# Recognition of a BLUF domain protein by a helical minibinder

The target was a BLUF domain-containing protein from Pseudomonadota, or possibly one domain of it, and the starting design was a 68-residue minibinder with three helices. All structures and binding changes described here came from a computational model that assessed predicted interfaces, and none was measured.

Target sequence: MPIRAVVYTSEAAADIAASRLGQTGGRLCGIVDDAARFNRDAGVTGVLLFDGARFVQYMEGPDDGLQVAYSRVLGASSHSGLIELQRGRVGQRRLPFWPMHWLPVEPTELRRVAGADWTGFVQREGTAAPTTTATGMELLRALVEPYTASPSTESP

Starting design: DSASEEKFFKKVIQKVFQALRHLLKKQGPEQAMKFLKKLAKKTKDEKLREFYEDMLKHFKKAFRRAQQ

Predicted starting complex, target first:
């Protein structure tokens, strides 16, 4: 099955926003865990960026699983004001690590990802030229990298 | 009424996210989780302690999954 993806931005519901996180504890974590359970069954992997007020979410998987996962997202009360940034084929899985996991980001990082070029989910191999503007997919990969890199370094 | 409290928590969480992003980039997930553990132990605010503990549990799970 070819792998498809969708990326969108949205505003977190008031009871999830950073102004309320200290009052409700881990509601965000619970919502993400629920999404992960569903996405695992649907063959969907992805990541949710959260800056305290806004989300950017990337999801990928087989078309039928992704369609259902995205329909669930569209109907969720955890956010509003969804703007789809891109949808299409990615050929192969780009972020296979989690059915869903959220990452804290700064507001400027979220705006940069949301405003980036997502056309074709382009991710270039090798060293990028210094003047090349990073694509949305490349920015997202860079945000995920600290979680996937091996922590060990060789001593002397 | 609770607007001042909400503004305070928003600023605290934004600073925590900034610090976590810095630690993740410079030192890795283990140091970020250690930082959350220290915050949970030091804070006197029960709501913030619960938030830090939930974040710590979440990141621990996510890091394990990414290493499989």

The binder lay against the target mainly through its first and third helices. On the first, Phe17 rested on the target's Phe50, Asp51, Trp102 and Pro104, Arg21 formed a salt bridge with the target's Glu109, and Leu24 met its Pro146 and Tyr147. The third followed the target strand running from His101 to Pro104, using Met55, His58, Phe59 and Ala62, and ended near the target's Trp98. From the second helix, Pro29 touched the target's Pro146.

Each variant carried one change to the binder and was compared with the parent sequence, meaning the best design up to that point.

## 1. Binder position 66

Asparagine in place of Ala66 was predicted to destabilize the complex severely. The alanine, near the end of the third helix, had rested against the target's Trp98. The variant had no reliable pose, so its contacts could not be read, but a larger, polar amide probably suited that aromatic surface less well than a methyl group. The starting design remained the parent.

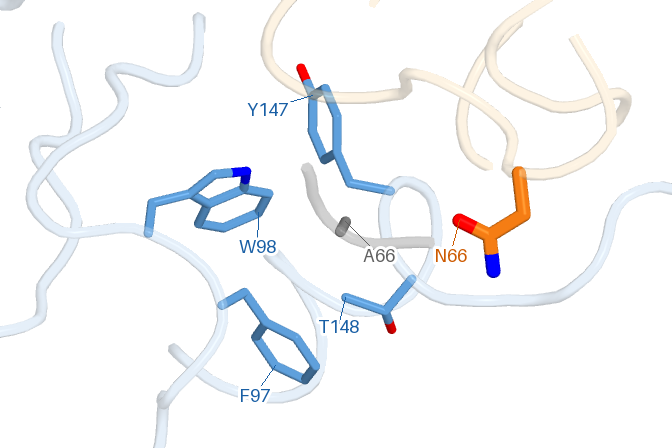
Asparagine in place of Ala66, laid onto the parent's pose near target Trp98 and Tyr147, with the old side chain gray, the new one orange and target residues blue. In every panel, a dashed line is a polar contact in that particular model; the text follows the consensus of the predictions, so the two can differ.

## 2. Binder position 47

With arginine in place of Lys47, predicted affinity fell. In the third helix, the lysine had only grazed the target's loop residues Gly22 and Gln23, whereas arginine lay against Gly22. The charge was preserved and the contact was closer, so the contacts did not explain the loss. Lysine was retained.

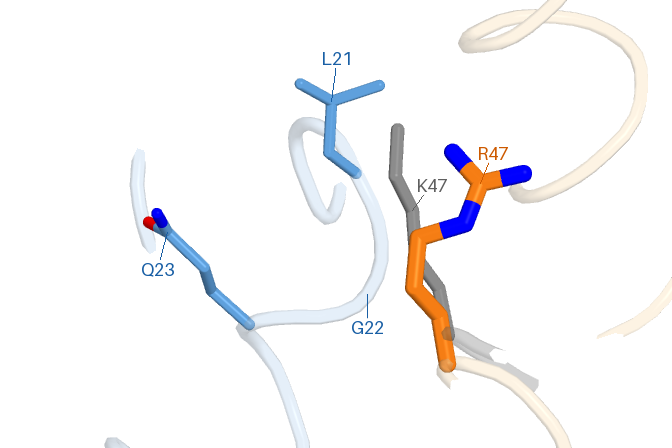
Arginine in place of Lys47, beside target Leu21, Gly22 and Gln23.

## 3. Binder position 6

Aspartate in place of Glu6 was predicted to weaken binding. The glutamate, early in the first helix, had leaned on the target's Ser19, and the variant could not be placed with confidence. Aspartate has the same charge but is one methylene shorter and less favorable in a helix, and either difference may have mattered. The change was discarded.

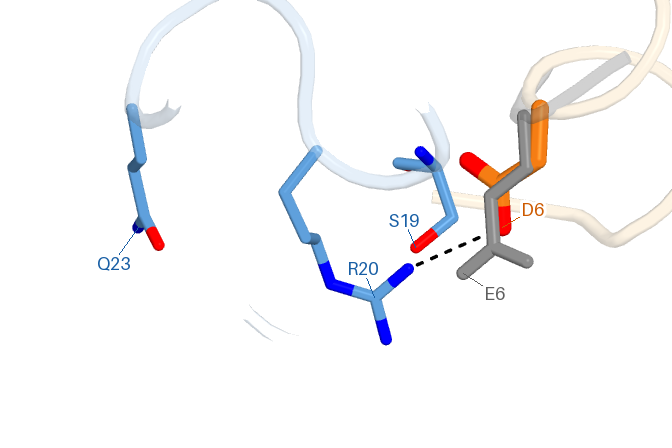
Aspartate in place of Glu6, with target Ser19, Arg20 and Gln23.

## 4. Binder position 62

Predicted affinity rose sharply with isoleucine in place of Ala62. This third-helix alanine had touched the target's Trp98 and His101, and its backbone had hydrogen-bonded to Trp98. Isoleucine gave up the Trp98 contacts in this structure, kept His101 and reached the target's Leu103 and Tyr147. The branched hydrocarbon appeared to fill a hydrophobic space that alanine had left open.

Polar contacts also appeared along the binder's first helix. Gln14 hydrogen-bonded to the backbone of target Asp51, Arg21 did so to the backbone of target Leu143, and Lys25 paired with target Glu109. Meanwhile, the binder's Leu24 drew away from target Pro146, and its Arg65 from target Trp98. This variant became the parent sequence.

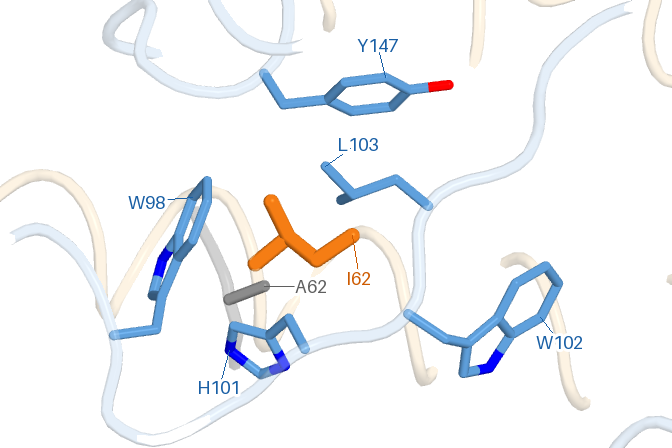
Isoleucine in place of Ala62, among target Trp98, His101, Leu103 and Tyr147.

## 5. Binder position 59

Histidine in place of Phe59 was predicted to weaken binding greatly. In the parent, the phenyl ring projected from the third helix onto the target's Pro104 and Tyr147. No dependable pose emerged for the variant. Histidine is also aromatic, but it is smaller and more polar, and burying its nitrogens against these rings was probably costly. Phenylalanine stayed.

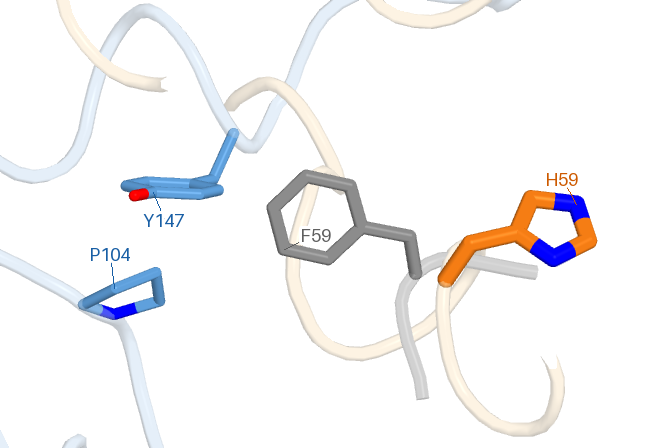
Histidine in place of Phe59, laid onto the parent's pose beside target Pro104 and Tyr147.

## 6. Binder position 63

Predicted affinity decreased with isoleucine in place of Phe63. The phenylalanine, in the third helix, had lain against the target's Tyr147 and Pro151, while isoleucine held no lasting contact with the target. Hydrophobicity alone seemed insufficient without the reach of the ring. The binder's Arg21 also lost its bond to target Leu143, and new contacts from the binder's Leu24, Ile62 and Arg65 did not compensate. The parent was unchanged.

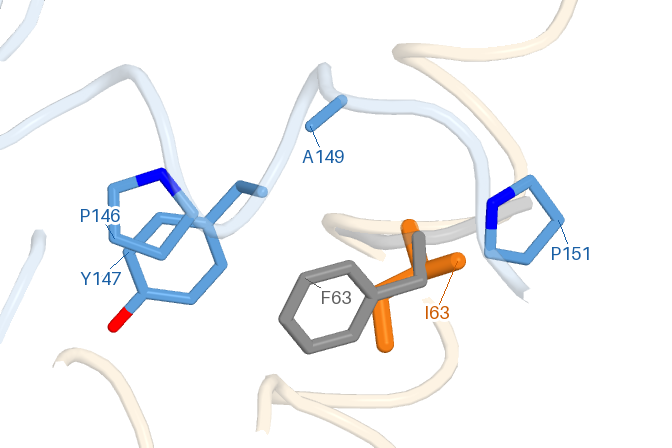
Isoleucine in place of Phe63, near target Pro146, Tyr147 and Pro151.

## 7. Binder position 58

Tyrosine in place of His58 brought a steep fall in predicted affinity. From the third helix, histidine had touched the target's Cys29 and Trp102 and hydrogen-bonded to both the backbone and the side chain of that tryptophan. Tyrosine still lay on Trp102 and bonded to its backbone, but the side-chain bond and the Cys29 contact disappeared. The whole binder shifted, bringing its Arg21 onto target Pro104 and its Glu6 off target Ser19. The longer ring apparently could not reproduce histidine's geometry, and it was not adopted.

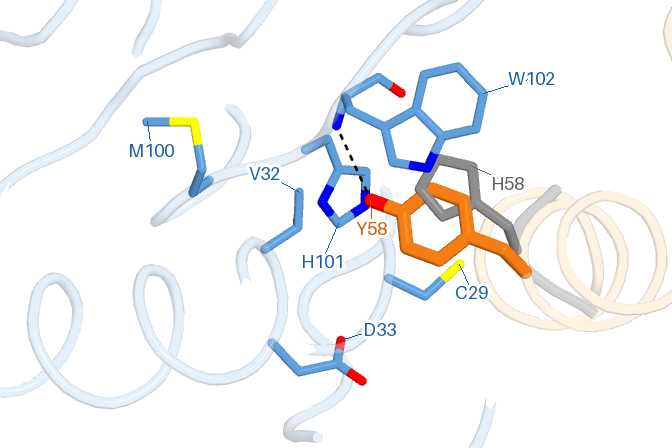
Tyrosine in place of His58, with target Cys29, His101 and Trp102.

## 8. Binder position 24

Tyrosine in place of Leu24 was predicted to destabilize the complex substantially. In the first helix, leucine had rested on the target's Tyr147. The new ring lay on the target's Pro146 instead and hydrogen-bonded to its backbone, while the binder's Arg21 lost its bond to target Leu143. The binder's Phe9 and His58 gained some packing, but the exchange suggested that a close fit to Tyr147 was worth more than these additions. Leucine was kept.

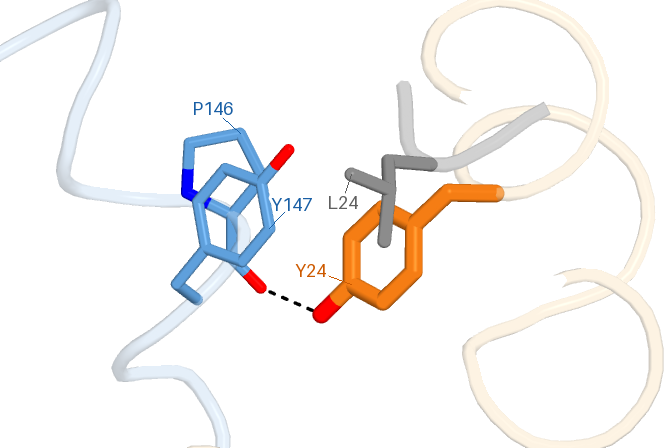
Tyrosine in place of Leu24, beside target Pro146 and Tyr147.

## 9. Binder position 29

Isoleucine in place of Pro29 lowered predicted affinity. In the parent, this second-helix proline touched the target's Pro151, whereas isoleucine touched its Tyr147. Trading one nonpolar contact for another did not clearly account for the result, although proline's rigid backbone may have helped to define the start of the helix. The change was dropped.

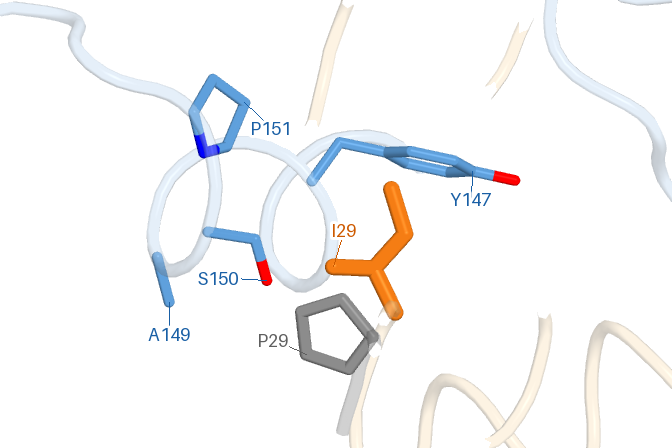
Isoleucine in place of Pro29, near target Tyr147 and Pro151.

## 10. Binder position 30

With proline in place of Glu30, predicted affinity was essentially unchanged. The glutamate, in the second helix, had leaned on Pro151 near the end of the target chain. Proline made no persistent target contact, and the binder's Glu6 also left target Ser19. Neither contact seemed to count for much here, and the parent was retained.

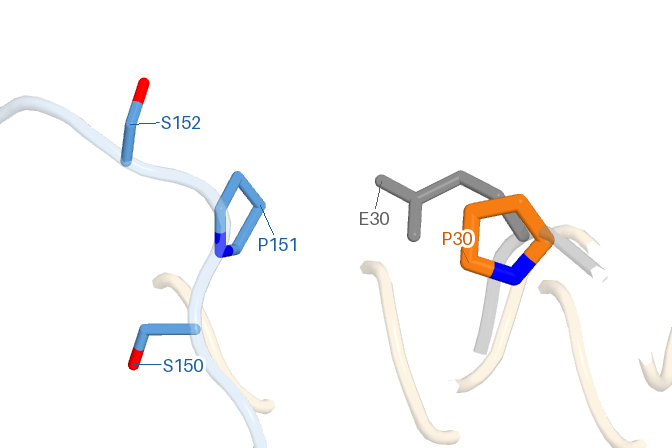
Proline in place of Glu30, with target Ser150, Pro151 and Ser152.

## 11. Binder position 24

Methionine in place of Leu24 was predicted to weaken binding. It kept leucine's contact with the target's Tyr147 and extended to Pro146, but, as with tyrosine, the binder's Arg21 lost its bond to target Leu143. The longer, more flexible chain may have seated this end of the helix less precisely, even though it touched more of the target. It was not carried forward.

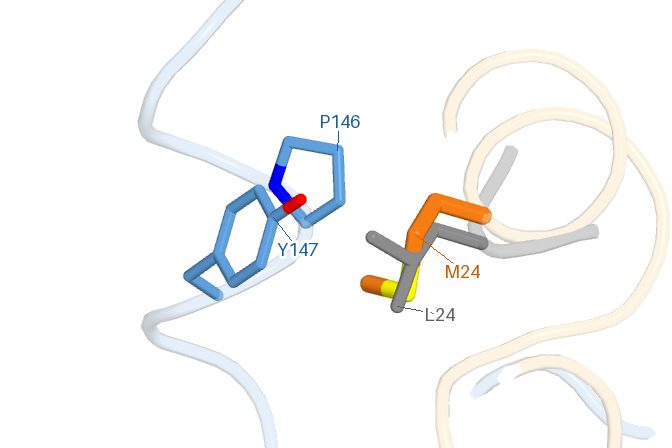
Methionine in place of Leu24, beside target Pro146 and Tyr147.

## 12. Binder position 30

Valine in place of Glu30 left predicted affinity about where it was. Like glutamate, valine rested on the target's Pro151. Exchanging a charged side chain for a hydrophobic one made no evident difference, as might be expected at an exposed edge of the interface. Glutamate remained.

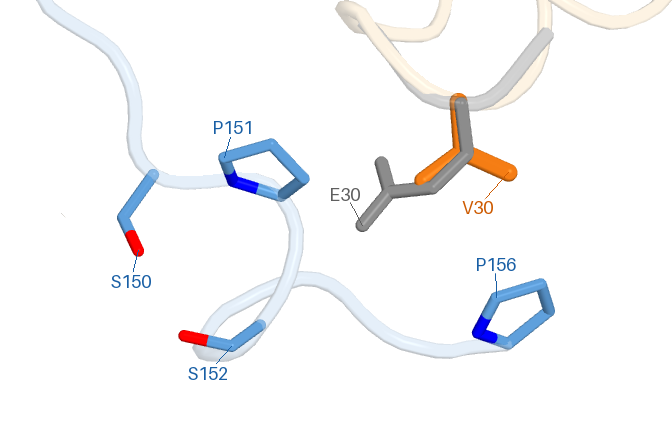
Valine in place of Glu30, near target Ser150, Pro151 and Ser152.

## 13. Binder position 10

Predicted affinity dropped sharply with phenylalanine in place of Lys10. This first-helix lysine had only brushed the target's Ala18 and Ala53, and the variant yielded no trustworthy pose. A rigid ring may have crowded a gap from which lysine could bend toward solvent, although there were no contacts to confirm this. The parent stood.

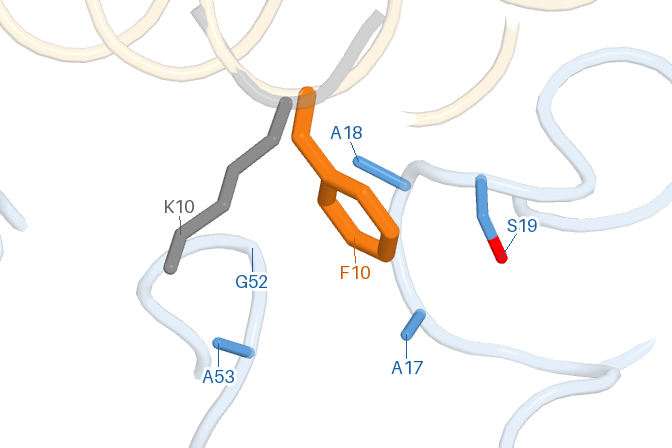
Phenylalanine in place of Lys10, laid onto the parent's pose near target Ala18, Gly52 and Ala53.

## 14. Binder position 30

Aspartate in place of Glu30 was predicted to have little effect on binding. The shorter acid lost the contact with the target's Pro151 and only skimmed its Ser152. Together with proline and valine, it suggested that this position contributed little to recognition. The parent again kept its glutamate.

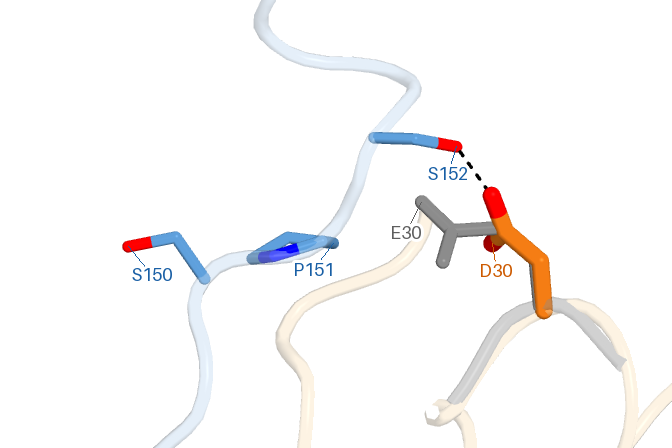
Aspartate in place of Glu30, with target Ser150, Pro151 and Ser152.

## 15. Binder position 24

Alanine in place of Leu24 was predicted to weaken binding severely. Where leucine had pressed on the target's Tyr147, the methyl group scarcely reached either that ring or Pro146. Farther along the helix, the binder's Glu6 left target Ser19, and its Gln14 lost the bond to target Asp51. Since smaller, longer and aromatic replacements had all fared worse, the site appeared to select for leucine's size and shape, and leucine stayed.

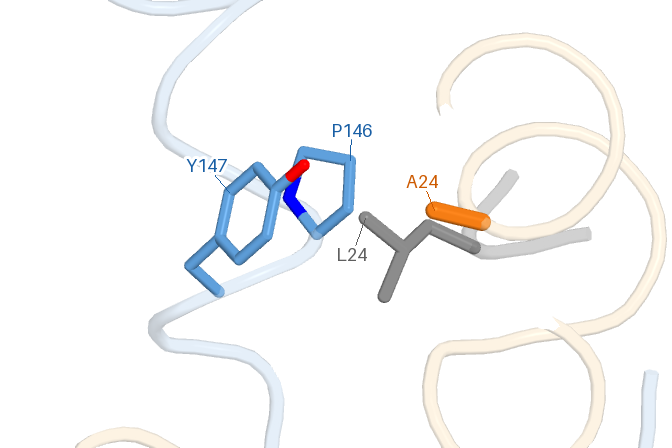
Alanine in place of Leu24, beside target Pro146 and Tyr147.

## 16. Binder position 65

With aspartate in place of Arg65, predicted affinity increased. Late in the third helix, arginine had made only glancing contact with the target's Phe97 and Trp98. Aspartate lay against the target's His101 and hydrogen-bonded to it. A short carboxylate is a good acceptor for a histidine NH, and this pairing plausibly explained the gain.

Elsewhere, the binder's Leu24 regained target Pro146, its Asp54 met target Gln23, and its Arg21 traded target Glu106 for Pro104. The contact between binder Glu6 and target Ser19 was lost. This variant, which also carried Ile62, became the parent sequence.

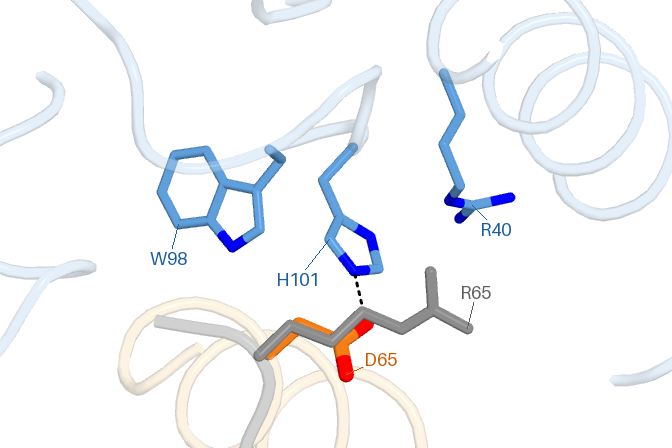
Aspartate in place of Arg65, with target Arg40, Trp98 and His101.

## 17. Binder position 58

Serine in place of His58 was predicted to destabilize the complex. In the current parent, histidine lay against the target's Gly22 and Trp102. Serine kept a hydrogen bond to Trp102 but lost that packing and the bond to the tryptophan's backbone. The binder's Phe51 gained contacts with target Thr24 and Gly25, while its Arg21 and Asp54 each gave up some packing. Serine, like tyrosine, seemed to perform only part of histidine's role, and it was rejected.

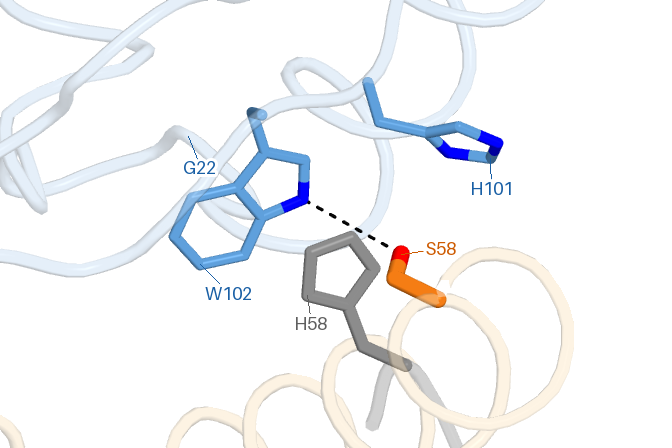
Serine in place of His58, near target Gly22, His101 and Trp102.

## 18. Binder position 59

Histidine in place of Phe59, now in the parent containing Asp65, lowered predicted affinity. This time a pose was obtained, and histidine touched the same target residues as phenylalanine, Pro104 and Tyr147. The binder's Ile13 and Phe51 gained contacts, but its Arg21 stopped packing against target Leu143 and Tyr147, and its Asp54 left target Gln23. Both histidine variants were consistent with a preference for a nonpolar ring here, and the parent was retained.

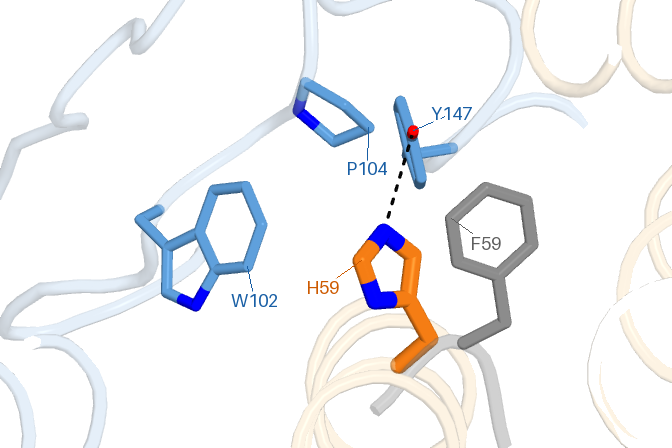
Histidine in place of Phe59, with target Trp102, Pro104 and Tyr147.

## The resulting design

The best design overall was variant 16, with isoleucine in place of Ala62 and aspartate in place of Arg65. Its predicted affinity was far higher than that of the starting design, and its interface was modelled with confidence.

Final design: DSASEEKFFKKVIQKVFQALRHLLKKQGPEQAMKFLKKLAKKTKDEKLREFYEDMLKHFKKIFRDAQQ

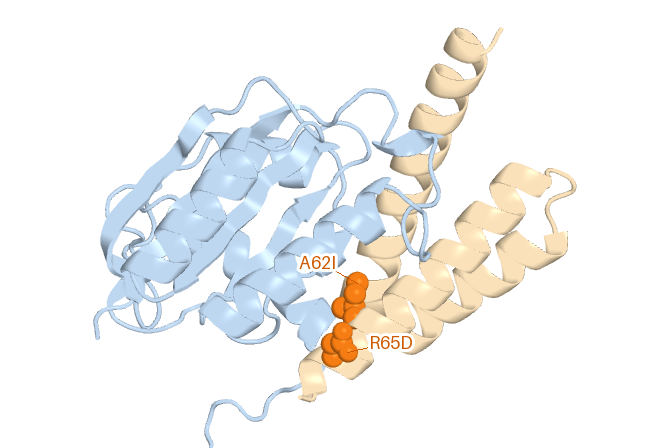
The whole final complex, with the target pale blue, the binder pale orange and the side chains that differ from the start as orange spheres.

## What the predictions favored

The predictions favored a well-fitted hydrophobic cover for the target's Leu103, Pro104 and Tyr147. On the binder, this meant a branched aliphatic side chain at position 62, phenylalanine at 59 and 63, and leucine at 24. In the final model, all of these converged on target Tyr147, and Ile62 had also recovered the contacts with target Trp98. The binder's Phe17 and Met55 covered target Trp102 and Pro104, although neither was varied.

Polar groups were favored where they met a suitable partner. Histidine at binder position 58 combined packing with hydrogen bonding to target Trp102, and aspartate at 65 engaged target His101. The binder's Arg21 and Lys25 paired with target Glu109, while its Asp54 paired with target Arg20, but these positions were likewise untested.

The changes to avoid, according to the predictions, were a polar ring at binder position 59, a loss of reach at 63, a different size or shape at 24 or 58, an aromatic ring at 10 and an amide in place of the small Ala66. Glu6, Pro29 and Lys47 were also preferred to their replacements, for less certain reasons, whereas position 30 tolerated every side chain tried. A new contact was not enough by itself, and the predicted gains came from reaching the surface around target His101, Leu103 and Tyr147 with side chains of matching shape and chemistry.